User: I'd like to work through a nanobody, edit by edit, against a glycosyltransferase family 32 protein from Morganellaceae. These are the two starting sequences.
Target: MLQMNCFRDYLMHVIPKKIHYVWVGNKPKPQFVMDYIATWKKHLPDYEIIEWDNKKFEIINNKYAKEAFDNEQWAFVSDYIRLYALYHEGGIYLDTDVEITNSFDRFLNLEFF
Starting nanobody: QVQLQESGGGSVQAGGSLRLSCVASGSISSIWLLDWYRQAPGKQRELVAGITSNGRTNYGDFVKGRFTISRDNAKNTVYLQMDSLKPEDTAVYYCAAVSRGSAGGGPDYWGHGTQVTVSS

Co-folded model of the target and the binder:
């Protein structure tokens, strides 16, 4: 009975304060993407923001993900990196089309471990 | 699966205007960004313009205010208004869609293209 509230409180305290996002490929970030990331920094200042770029992807060194990368299957590459980051580092993942408007919004999508 | 169908291409004299349309269908709820690209013979494909689902836009440097991207969400259609056309704008123009999460890699889906020819 009380264990469920304690379990939920425990999960909130053990989820690392890391925000992962992916930007692999050679397309430069449009200004509106940089603006969205700036809202994350503004409203979640205690989170470490971690970009997964081409160099970080190379460190993963996965045969199937590299094949997808070479064939420009960007959605698959991004999905793979998301799962990898959450599995190995924990935290949360945000797509670069997410704008955070206030601190309350950060609770809407905390579903990743 | 997303399908993209371009229309509105054709021939026009320099200084003229064309409006391209692209209708998106299929699993479009996953699409974050709709782009126009172009490819001239012997050249690499280059970004012309892009627009997000909530209306944020970006343009390739060569556009210099001559082109305007817009969208009609009710019709799942994106438009490229091309004014002050130059012979250098002659190319196949492609509609392209970027899924959420595809970020810096570029589009996951491409239309078949529509030819734009600008004569001097």
């Amino acid at each position: 009975m009380l264990q469920m509230n304690c379990f939920r409180d425990y999960l909130m305290h053990v989820i690392p304060k890391k925000i992962h996002y992916v930007w692999v490929g050679n397309k430069p970030k449009p200004q509106f993407v940089m603006d969205y990331i700036a809202t994350w920094k503004k409203h979640l200042p205690d989170y470490e923001i971690i970009e997964w770029d081409n160099k970080k992807f190379e460190i993963i060194n996965n045969k199937y993900a590299k094949e997808a990368f070479d064939n420009e299957q960007w959605a698959f590459v991004s999905d793979y990196i998301r799962l990898y980051a959450l599995y190995h580092e924990g935290g949360i993942y945000l797509d670069t089309d997410v704008e955070i408007t206030n601190s309350f919004d950060r609770f809407l999508n905390l579903e990743f471990f | 699966q997303v399908q993209l169908q371009e229309s509105g291409g054709g021939s026009v004299q320099a200084g003229g205007s064309l409006r391209l349309s692209c209708v998106a269908s299929g699993s479009i709820s996953s699409i974050w960004l709709l782009d126009w690209y172009r490819q001239a013979p012997g050249k690499q494909r280059e970004l012309v313009a892009g627009i997000t689902s909530n209306g944020r836009t970006n343009y390739g440097d060569f556009v210099k205010g001559r082109f305007t991207i817009s969208r009609d969400n009710a019709k799942n259609t994106v438009y490229l208004q091309m004014d002050s056309l130059k012979p250098e704008d002659t190319a196949v123009y492609y509609c392209a869609a970027v899924s959420r999460g595809s970020a810096g890699g570029g589009p996951d889906y491409w239309g078949h293209g529509t030819q734009v020819t600008v004569s001097s």
Which part of the target is in play?

Reply: The site is one face built from several pieces of the target. Helices supply Q31, F32, V33, D35 and Y36, along with W74, A75 and S78. Strand residues V22 and W23 lie alongside, and loops add V24, K27, P28, P30, D95, T96, D97 and E99. So the surface mixes exposed aromatic rings with one lysine and several acids. Every structure and every outcome discussed here is a computer prediction, not a laboratory measurement. The starting nanobody has no pose the model trusts, so its contacts can't be described. Numbering simply counts along each chain, so it won't match the usual antibody schemes.

User: Take two CDR3 edits together, S to I at position 102 and G to L at position 104. Do they improve binding to the target?

Reply: No, they are predicted to make binding worse than in the parent sequence, which stays as it was. Both edits put greasy side chains into the CDR3 loop, in place of a small polar residue and a glycine. Neither the old residues nor the new ones are placed reliably, so the contacts can't say why, or which edit matters more.

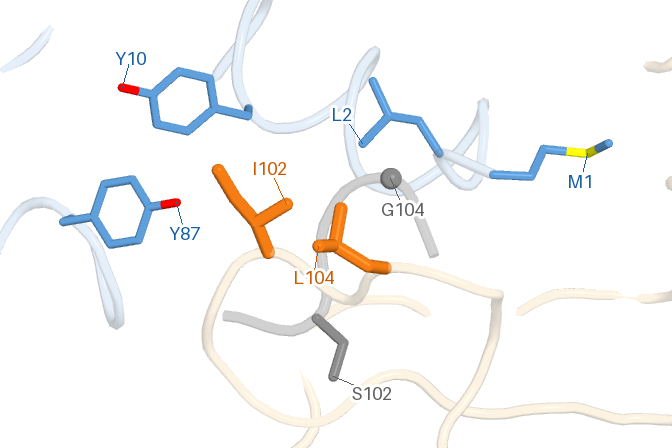
Close-up of the edits S102I and G104L near target residues M1, L2, Y10 and Y87, with the old binder laid onto the new pose; old side chains are gray, new ones orange and target residues blue. Only one of the repeated predictions is pictured each time, with dashes for its possible hydrogen bonds; the description keeps to bonds found in a majority of the models.

User: Predict the outcome of N to F at position 54, in CDR2, combined with S to W at position 102 on complex formation with the target.

Reply: Complex formation is predicted to be disfavoured, so the parent sequence is kept. Two polar side chains give way to large aromatic ones, F54 and W102. Once more, no trusted contacts exist before or after, so the cause stays open and the two edits can't be separated.

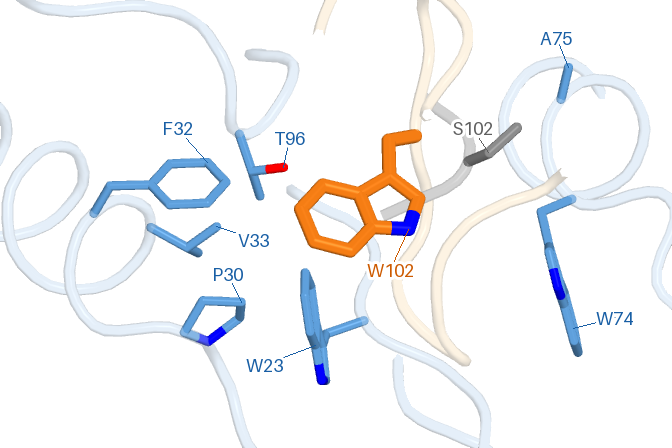
Close-up of the edit S102W, with target residues W23, P30, F32, V33, W74, A75 and T96.

User: Could N to D at position 54 and N to D at position 58, both in CDR2, cost the binder some of its grip on the target?

Reply: No, the grip is predicted to tighten, and both edits are carried forward. The asparagines had no reliable placement. In the new model, D58 packs against the target's P30 and F32, while D54 only grazes Y36. Each edit swaps a neutral polar side chain for a negatively charged one of similar size. Negative charge may suit a site that includes K27, but no direct contact between these aspartates and that lysine is seen. The contacts favour D58 as the more useful of the two, though the pair was never split.

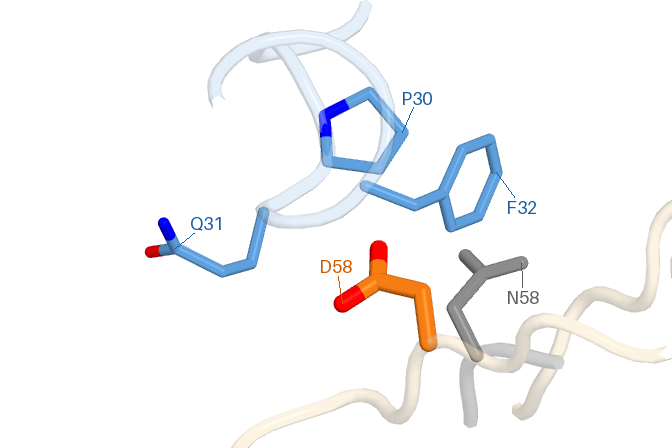
Close-up of the edit N58D, with target residues P30, Q31 and F32.

User: With D54 and D58 in the parent sequence, explain how R to F at position 100 changes binding to the target.

Reply: It is predicted to erode binding badly, so R100 stays. In the parent sequence this CDR3 arginine forms a salt bridge with the target's D97. F100 has no trusted contacts. A likely reason is that phenylalanine offers an acidic neighbour only a greasy ring, with neither charge nor a polar group.

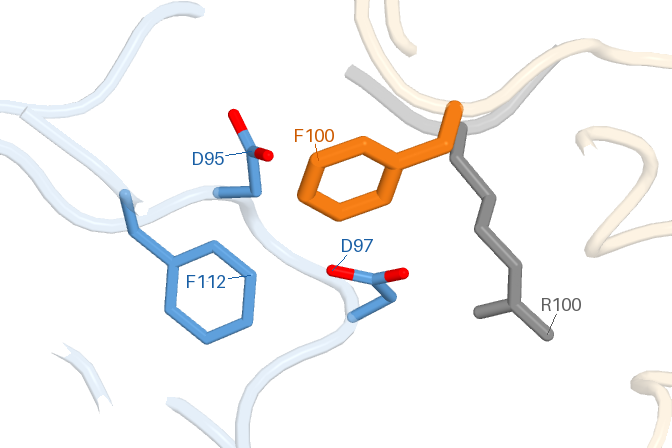
Close-up of the edit R100F laid onto the earlier design's pose, with target residues D95, D97 and F112.

User: How does G to Y at position 101 alter the way the binder recognises the target?

Reply: Recognition is predicted to worsen greatly, and the edit is dropped. G101 sits in CDR3, where its backbone hydrogen-bonds to the target's S78. Y101 has no reliable contacts. Tyrosine probably brings too much bulk to a spot where the parent sequence has no side chain at all.

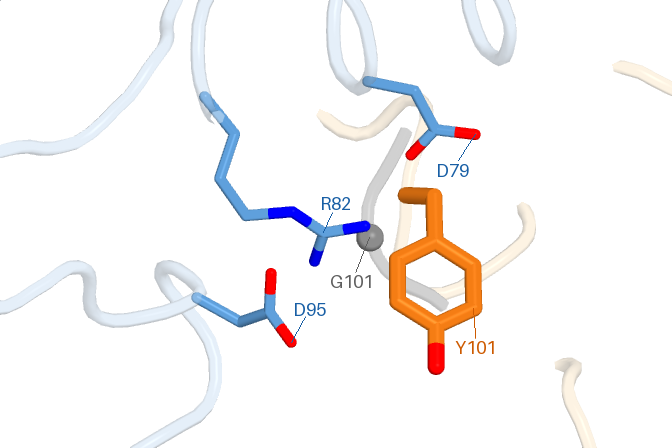
Close-up of the edit G101Y, with target residues D79, R82 and D95.

User: Does W to Y at position 32, in CDR1, together with D to F at position 58 improve binding to the target?

Reply: No, the pair is predicted to make binding far worse, and the parent sequence is unchanged. Before the edits, W32 packs on the target's F32, V33 and D97, while D58 packs on P30 and F32. Neither replacement is placed with confidence. The variant gives up a large aromatic surface and a negative charge at once, and either loss could plausibly hurt. Nothing here shows how the damage is shared.

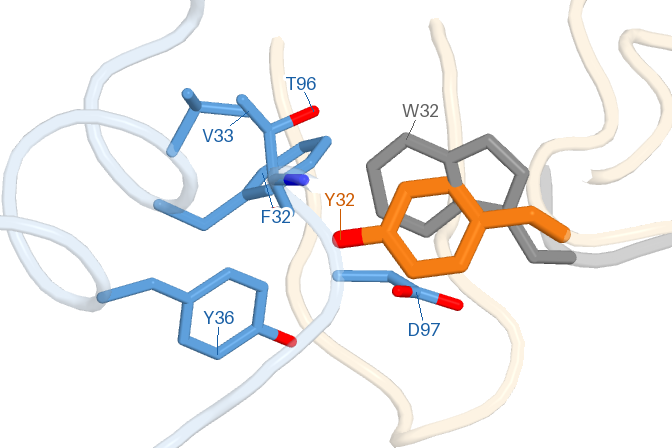
Close-up of the edit W32Y laid onto the earlier design's pose, with target residues F32, V33, Y36, T96 and D97.

User: Predict the outcome of S to G at position 102 on complex formation with the target.

Reply: Complex formation is predicted to be disfavoured, so S102 remains. The contacts don't explain this one. Serine lightly touches the target's W74, A75 and S78, and glycine does the same. The variant even gains interactions elsewhere: R56 hydrogen-bonds to Y36, A103 packs on W23, and the backbones of G104 and the target's N26 pair up. One possibility is that glycine makes the loop more flexible, but the model doesn't show that.

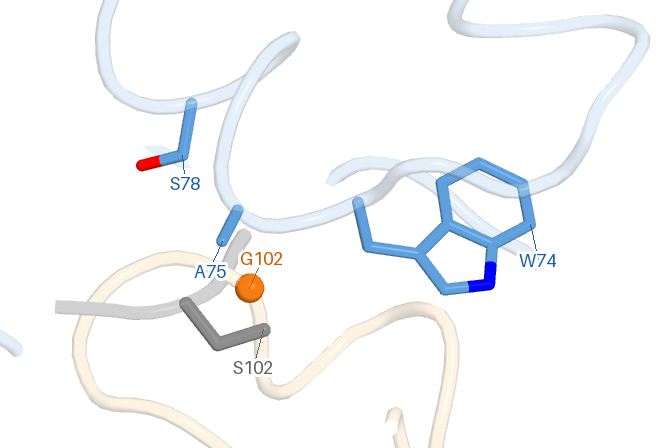
Close-up of the edit S102G, with target residues W74, A75 and S78.

User: Could R to W at position 56 cost the binder some of its grip on the target?

Reply: Yes, the grip is predicted to loosen severely, and R56 is kept. This CDR2 arginine packs across the target's F32 and Y36, and W56 has no trusted contacts in its place. Tryptophan could in principle stack on aromatic rings, so aromatic character alone evidently isn't enough. It lacks arginine's positive charge, which probably matters on a surface that also carries acids.

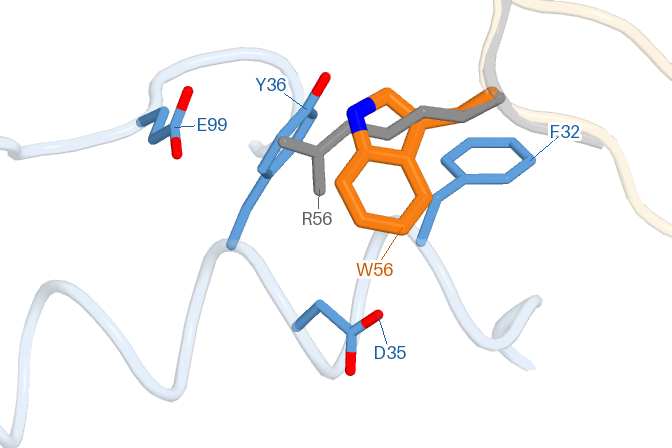
Close-up of the edit R56W, with target residues F32, D35, Y36 and E99.

User: Explain how D to E at position 35, in CDR1, along with R to Y at position 100 changes binding to the target.

Reply: The pair is predicted to leave binding about as it is, so the parent sequence keeps D35 and R100. E35 preserves the salt bridge that D35 makes with the target's K27, as expected when one acid replaces another. Y100 loses the salt bridge with D97 but still packs against that residue, and unlike phenylalanine it has a polar hydroxyl. Elsewhere, W32 now packs on Y36 and the backbone of G101 hydrogen-bonds to D97, while D54 comes close to E99, a residue of like charge. Because the edits came together, one could be masking the other.

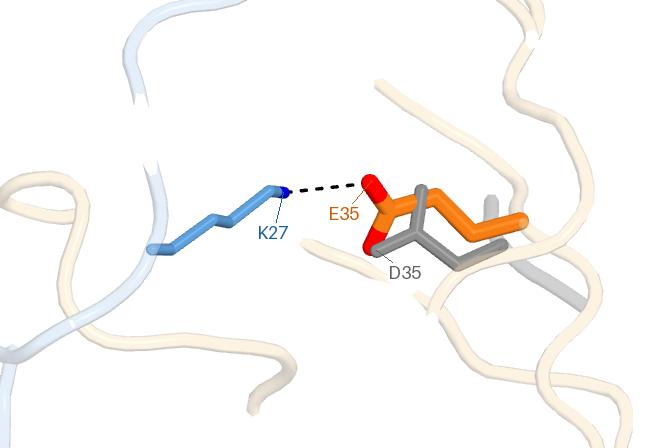
Close-up of the edit D35E, with target residue K27.

User: How does G to Q at position 106 alter the way the binder recognises the target?

Reply: Recognition is predicted to improve, and Q106 joins the parent sequence. G106, in CDR3, only brushes the target's W74. The glutamine side chain packs on W74 and also hydrogen-bonds to the backbone of V24. Its length and polar end probably account for much of the gain. The surroundings shift too: D58 now hydrogen-bonds to the backbone of Q31, and the backbone of G105 exchanges its bond with the backbone of V24 for one to K27.

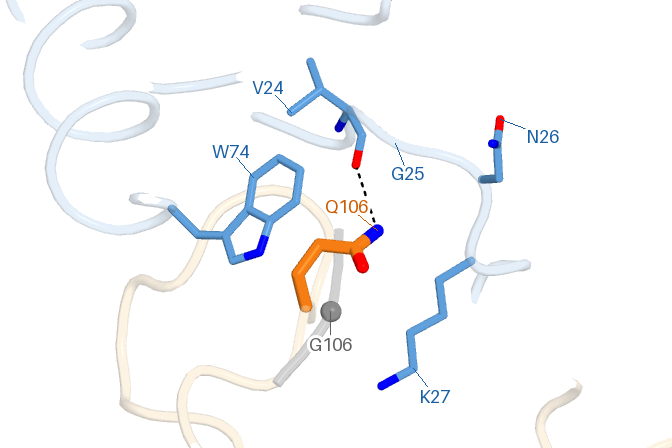
Close-up of the edit G106Q, with target residues V24, G25, N26, K27 and W74.

User: Next to that new glutamine, does P to I at position 107 improve binding to the target?

Reply: No, it is predicted to make binding worse, so P107 stays. The proline lightly touches the target's W74, whereas the backbone of I107 hydrogen-bonds to it. There are other gains: W32 packs on V33, Y37 hydrogen-bonds to K27, and R56 hydrogen-bonds to Y36. Against them, D58 loses its bond to the backbone of Q31, and A103 no longer packs on V77 and S78. Proline is the more rigid residue, so losing it may let the CDR3 loop settle less favourably.

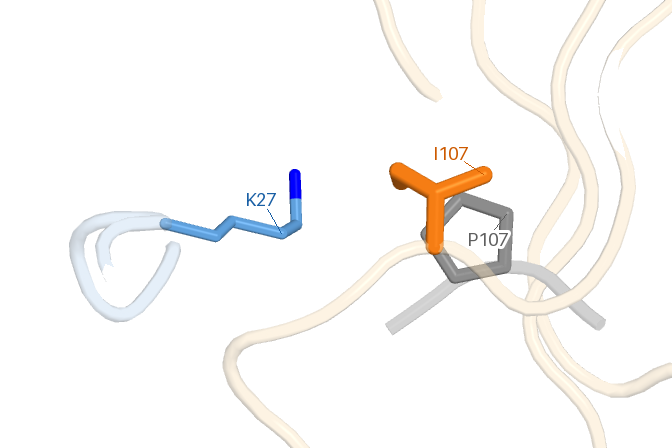
Close-up of the edit P107I, with target residue K27.

User: Predict the outcome of G to F at position 104 on complex formation with the target.

Reply: Complex formation is predicted to be disfavoured, and G104 is retained. This CDR3 glycine lightly touches the target's V22, W23, V24 and K27. F104 makes much broader contact, packing on V22, W23, V24, W74 and S78. Yet the backbone bond from G101 to S78 disappears, as does the packing of A103 on V77. The ring is probably too bulky for its neighbours in the loop to keep their places, so more contact at one position doesn't mean a better interface.

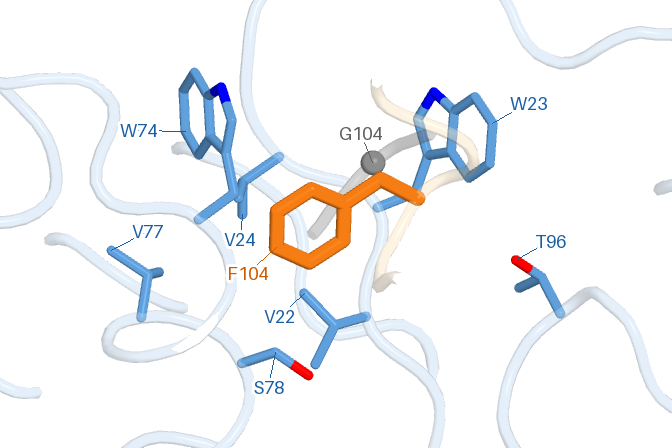
Close-up of the edit G104F, with target residues V22, W23, V24, W74, V77, S78 and T96.

User: Could D to E at position 108 cost the binder some of its grip on the target?

Reply: No, the grip is predicted to stay about as before, and the parent sequence keeps D108. The aspartate, late in CDR3, barely reaches the target's W74 and A75. The longer glutamate packs on W74 and hydrogen-bonds to the backbone of A75, and W32 also gains packing on V33. The charge is the same in both, which may be why so little changes, although the added contacts bring no predicted benefit.

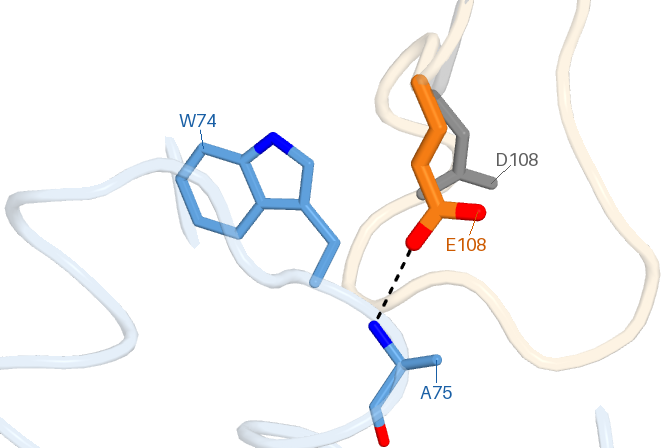
Close-up of the edit D108E, with target residues W74 and A75.

User: Explain how R to Q at position 56 combined with Q to W at position 106 changes binding to the target.

Reply: The pair is predicted to erode binding badly, so R56 and Q106 both stay. In the parent sequence, R56 packs on the target's F32 and Y36 and forms a salt bridge with E99. Q56 still packs on F32 and hydrogen-bonds to Y36, but being neutral it can't pair with E99. W106 keeps the hydrogen bond to the backbone of V24 and spreads over G25, N26, K27 and W74. Meanwhile D58 loses its bond to the backbone of Q31. The missing charge at position 56 is a likely contributor, but the tryptophan's share can't be told apart.

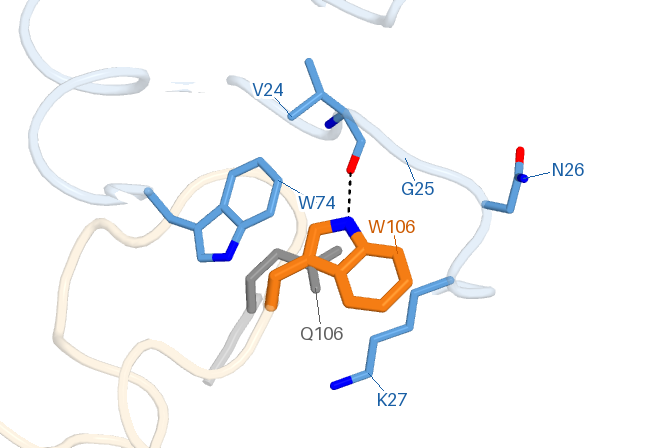
Close-up of the edit Q106W, with target residues V24, G25, N26, K27 and W74.

User: How does G to S at position 104 alter the way the binder recognises the target?

Reply: Recognition is predicted to improve, and S104 is carried forward. Where glycine only skims the target, the serine side chain packs on W23 and hydrogen-bonds to the backbone of V24. It is probably small enough to fit while adding a polar group that glycine lacks. The change has costs: A103 loses its packing on V77 and S78, and D54 sits close to the like-charged E99. The backbone of G101 also switches its hydrogen bond from S78 to D97, while W32 gains packing on Y36.

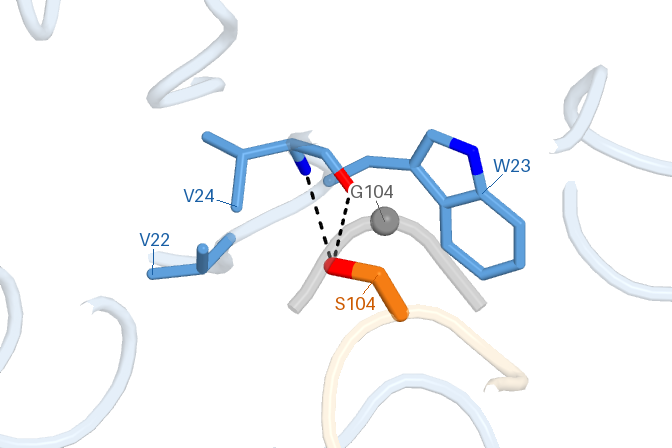
Close-up of the edit G104S, with target residues V22, W23 and V24.

User: Does R to L at position 100 together with S to G at position 104 improve binding to the target?

Reply: No, the pair is predicted to make binding worse, so the parent sequence holds. G104 goes back to light contact with V22, W23, V24 and K27, losing the serine's hydrogen bond to the backbone of V24. That alone should cost something, since the previous variant isolates serine's advantage over glycine here. L100 packs on D97, which R100 now barely touches, but a greasy side chain is a poor chemical match for an acid. Whether leucine adds to the loss remains unclear. A103 regains its packing on S78, evidently without making up the difference.

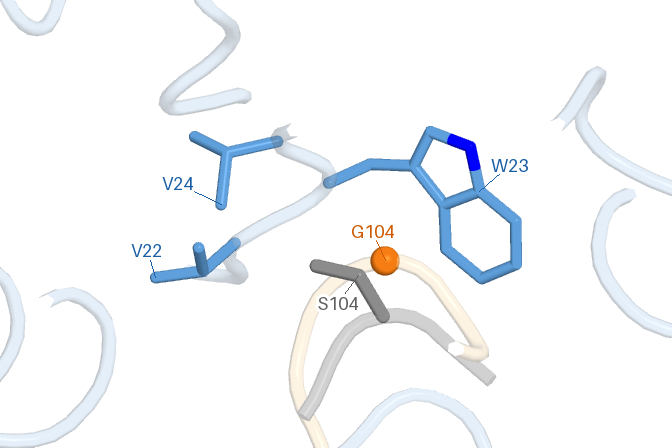
Close-up of the edit S104G, with target residues V22, W23 and V24.

User: Predict the outcome of D to W at position 35 on complex formation with the target.

Reply: Complex formation is predicted to be strongly disfavoured, and D35 stays. The aspartate forms a salt bridge with the target's K27, while W35 has no trusted contacts. Tryptophan is much larger and has no negative charge to offer the lysine, and either difference could explain the loss.

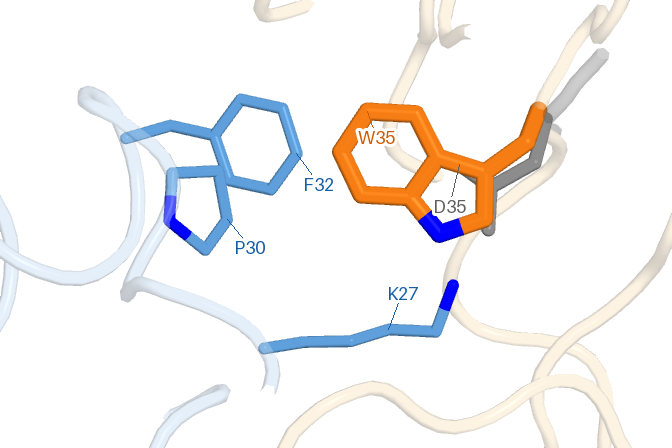
Close-up of the edit D35W, with target residues K27, P30 and F32.

User: Which sequence comes out best overall, then?

Reply: The best is the parent sequence as it now stands, with D54, D58, S104 and Q106. It is predicted to bind far better than the starting nanobody, and the model has moderate confidence in its interface.
Final nanobody: QVQLQESGGGSVQAGGSLRLSCVASGSISSIWLLDWYRQAPGKQRELVAGITSDGRTDYGDFVKGRFTISRDNAKNTVYLQMDSLKPEDTAVYYCAAVSRGSASGQPDYWGHGTQVTVSS

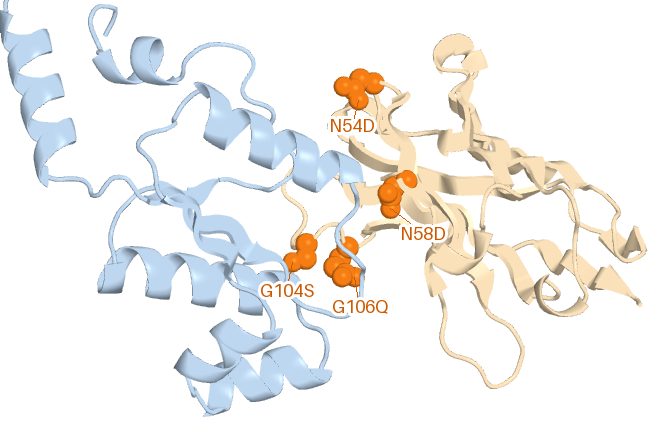
The whole final complex, with the target in pale blue, the binder in pale orange, and the side chains that differ from the start shown as orange spheres.

User: So what does this target want from a binder?

Reply: The predictions favour matching charges around a modest aromatic core. Position 35 needs an acid for the target's K27: glutamate seems tolerated, though it was tried only alongside Y100, and tryptophan is strongly disfavoured. Position 56 wants arginine, which covers F32 and Y36 and pairs with E99. Tryptophan fails there alone, and glutamine fails in company with W106.

W32 supplies the aromatic packing, on F32, Y36 and D97. Keeping it looks sensible, although its only replacement, tyrosine, was tested together with F58. Aspartate at position 58 packs on P30 and F32 and bonds to the backbone of Q31. Its benefit arrived jointly with D54, whose closeness to E99 makes it the less certain partner.

In CDR3, small or polar residues do best. Serine at position 104 is favoured over both glycine and phenylalanine, reaching W23 and the backbone of V24. Glutamine at position 106 beats glycine by engaging W74 and V24. Position 101 should stay glycine, position 102 serine and position 107 proline, while position 108 accepts either acid. At position 100, arginine is the safe choice near D97: phenylalanine is strongly disfavoured, and tyrosine and leucine were tried only in pairs.

Above all, avoid putting large or greasy side chains into CDR3 just to gain contact. F104 touches more of the target than glycine does, and is still predicted to bind less well.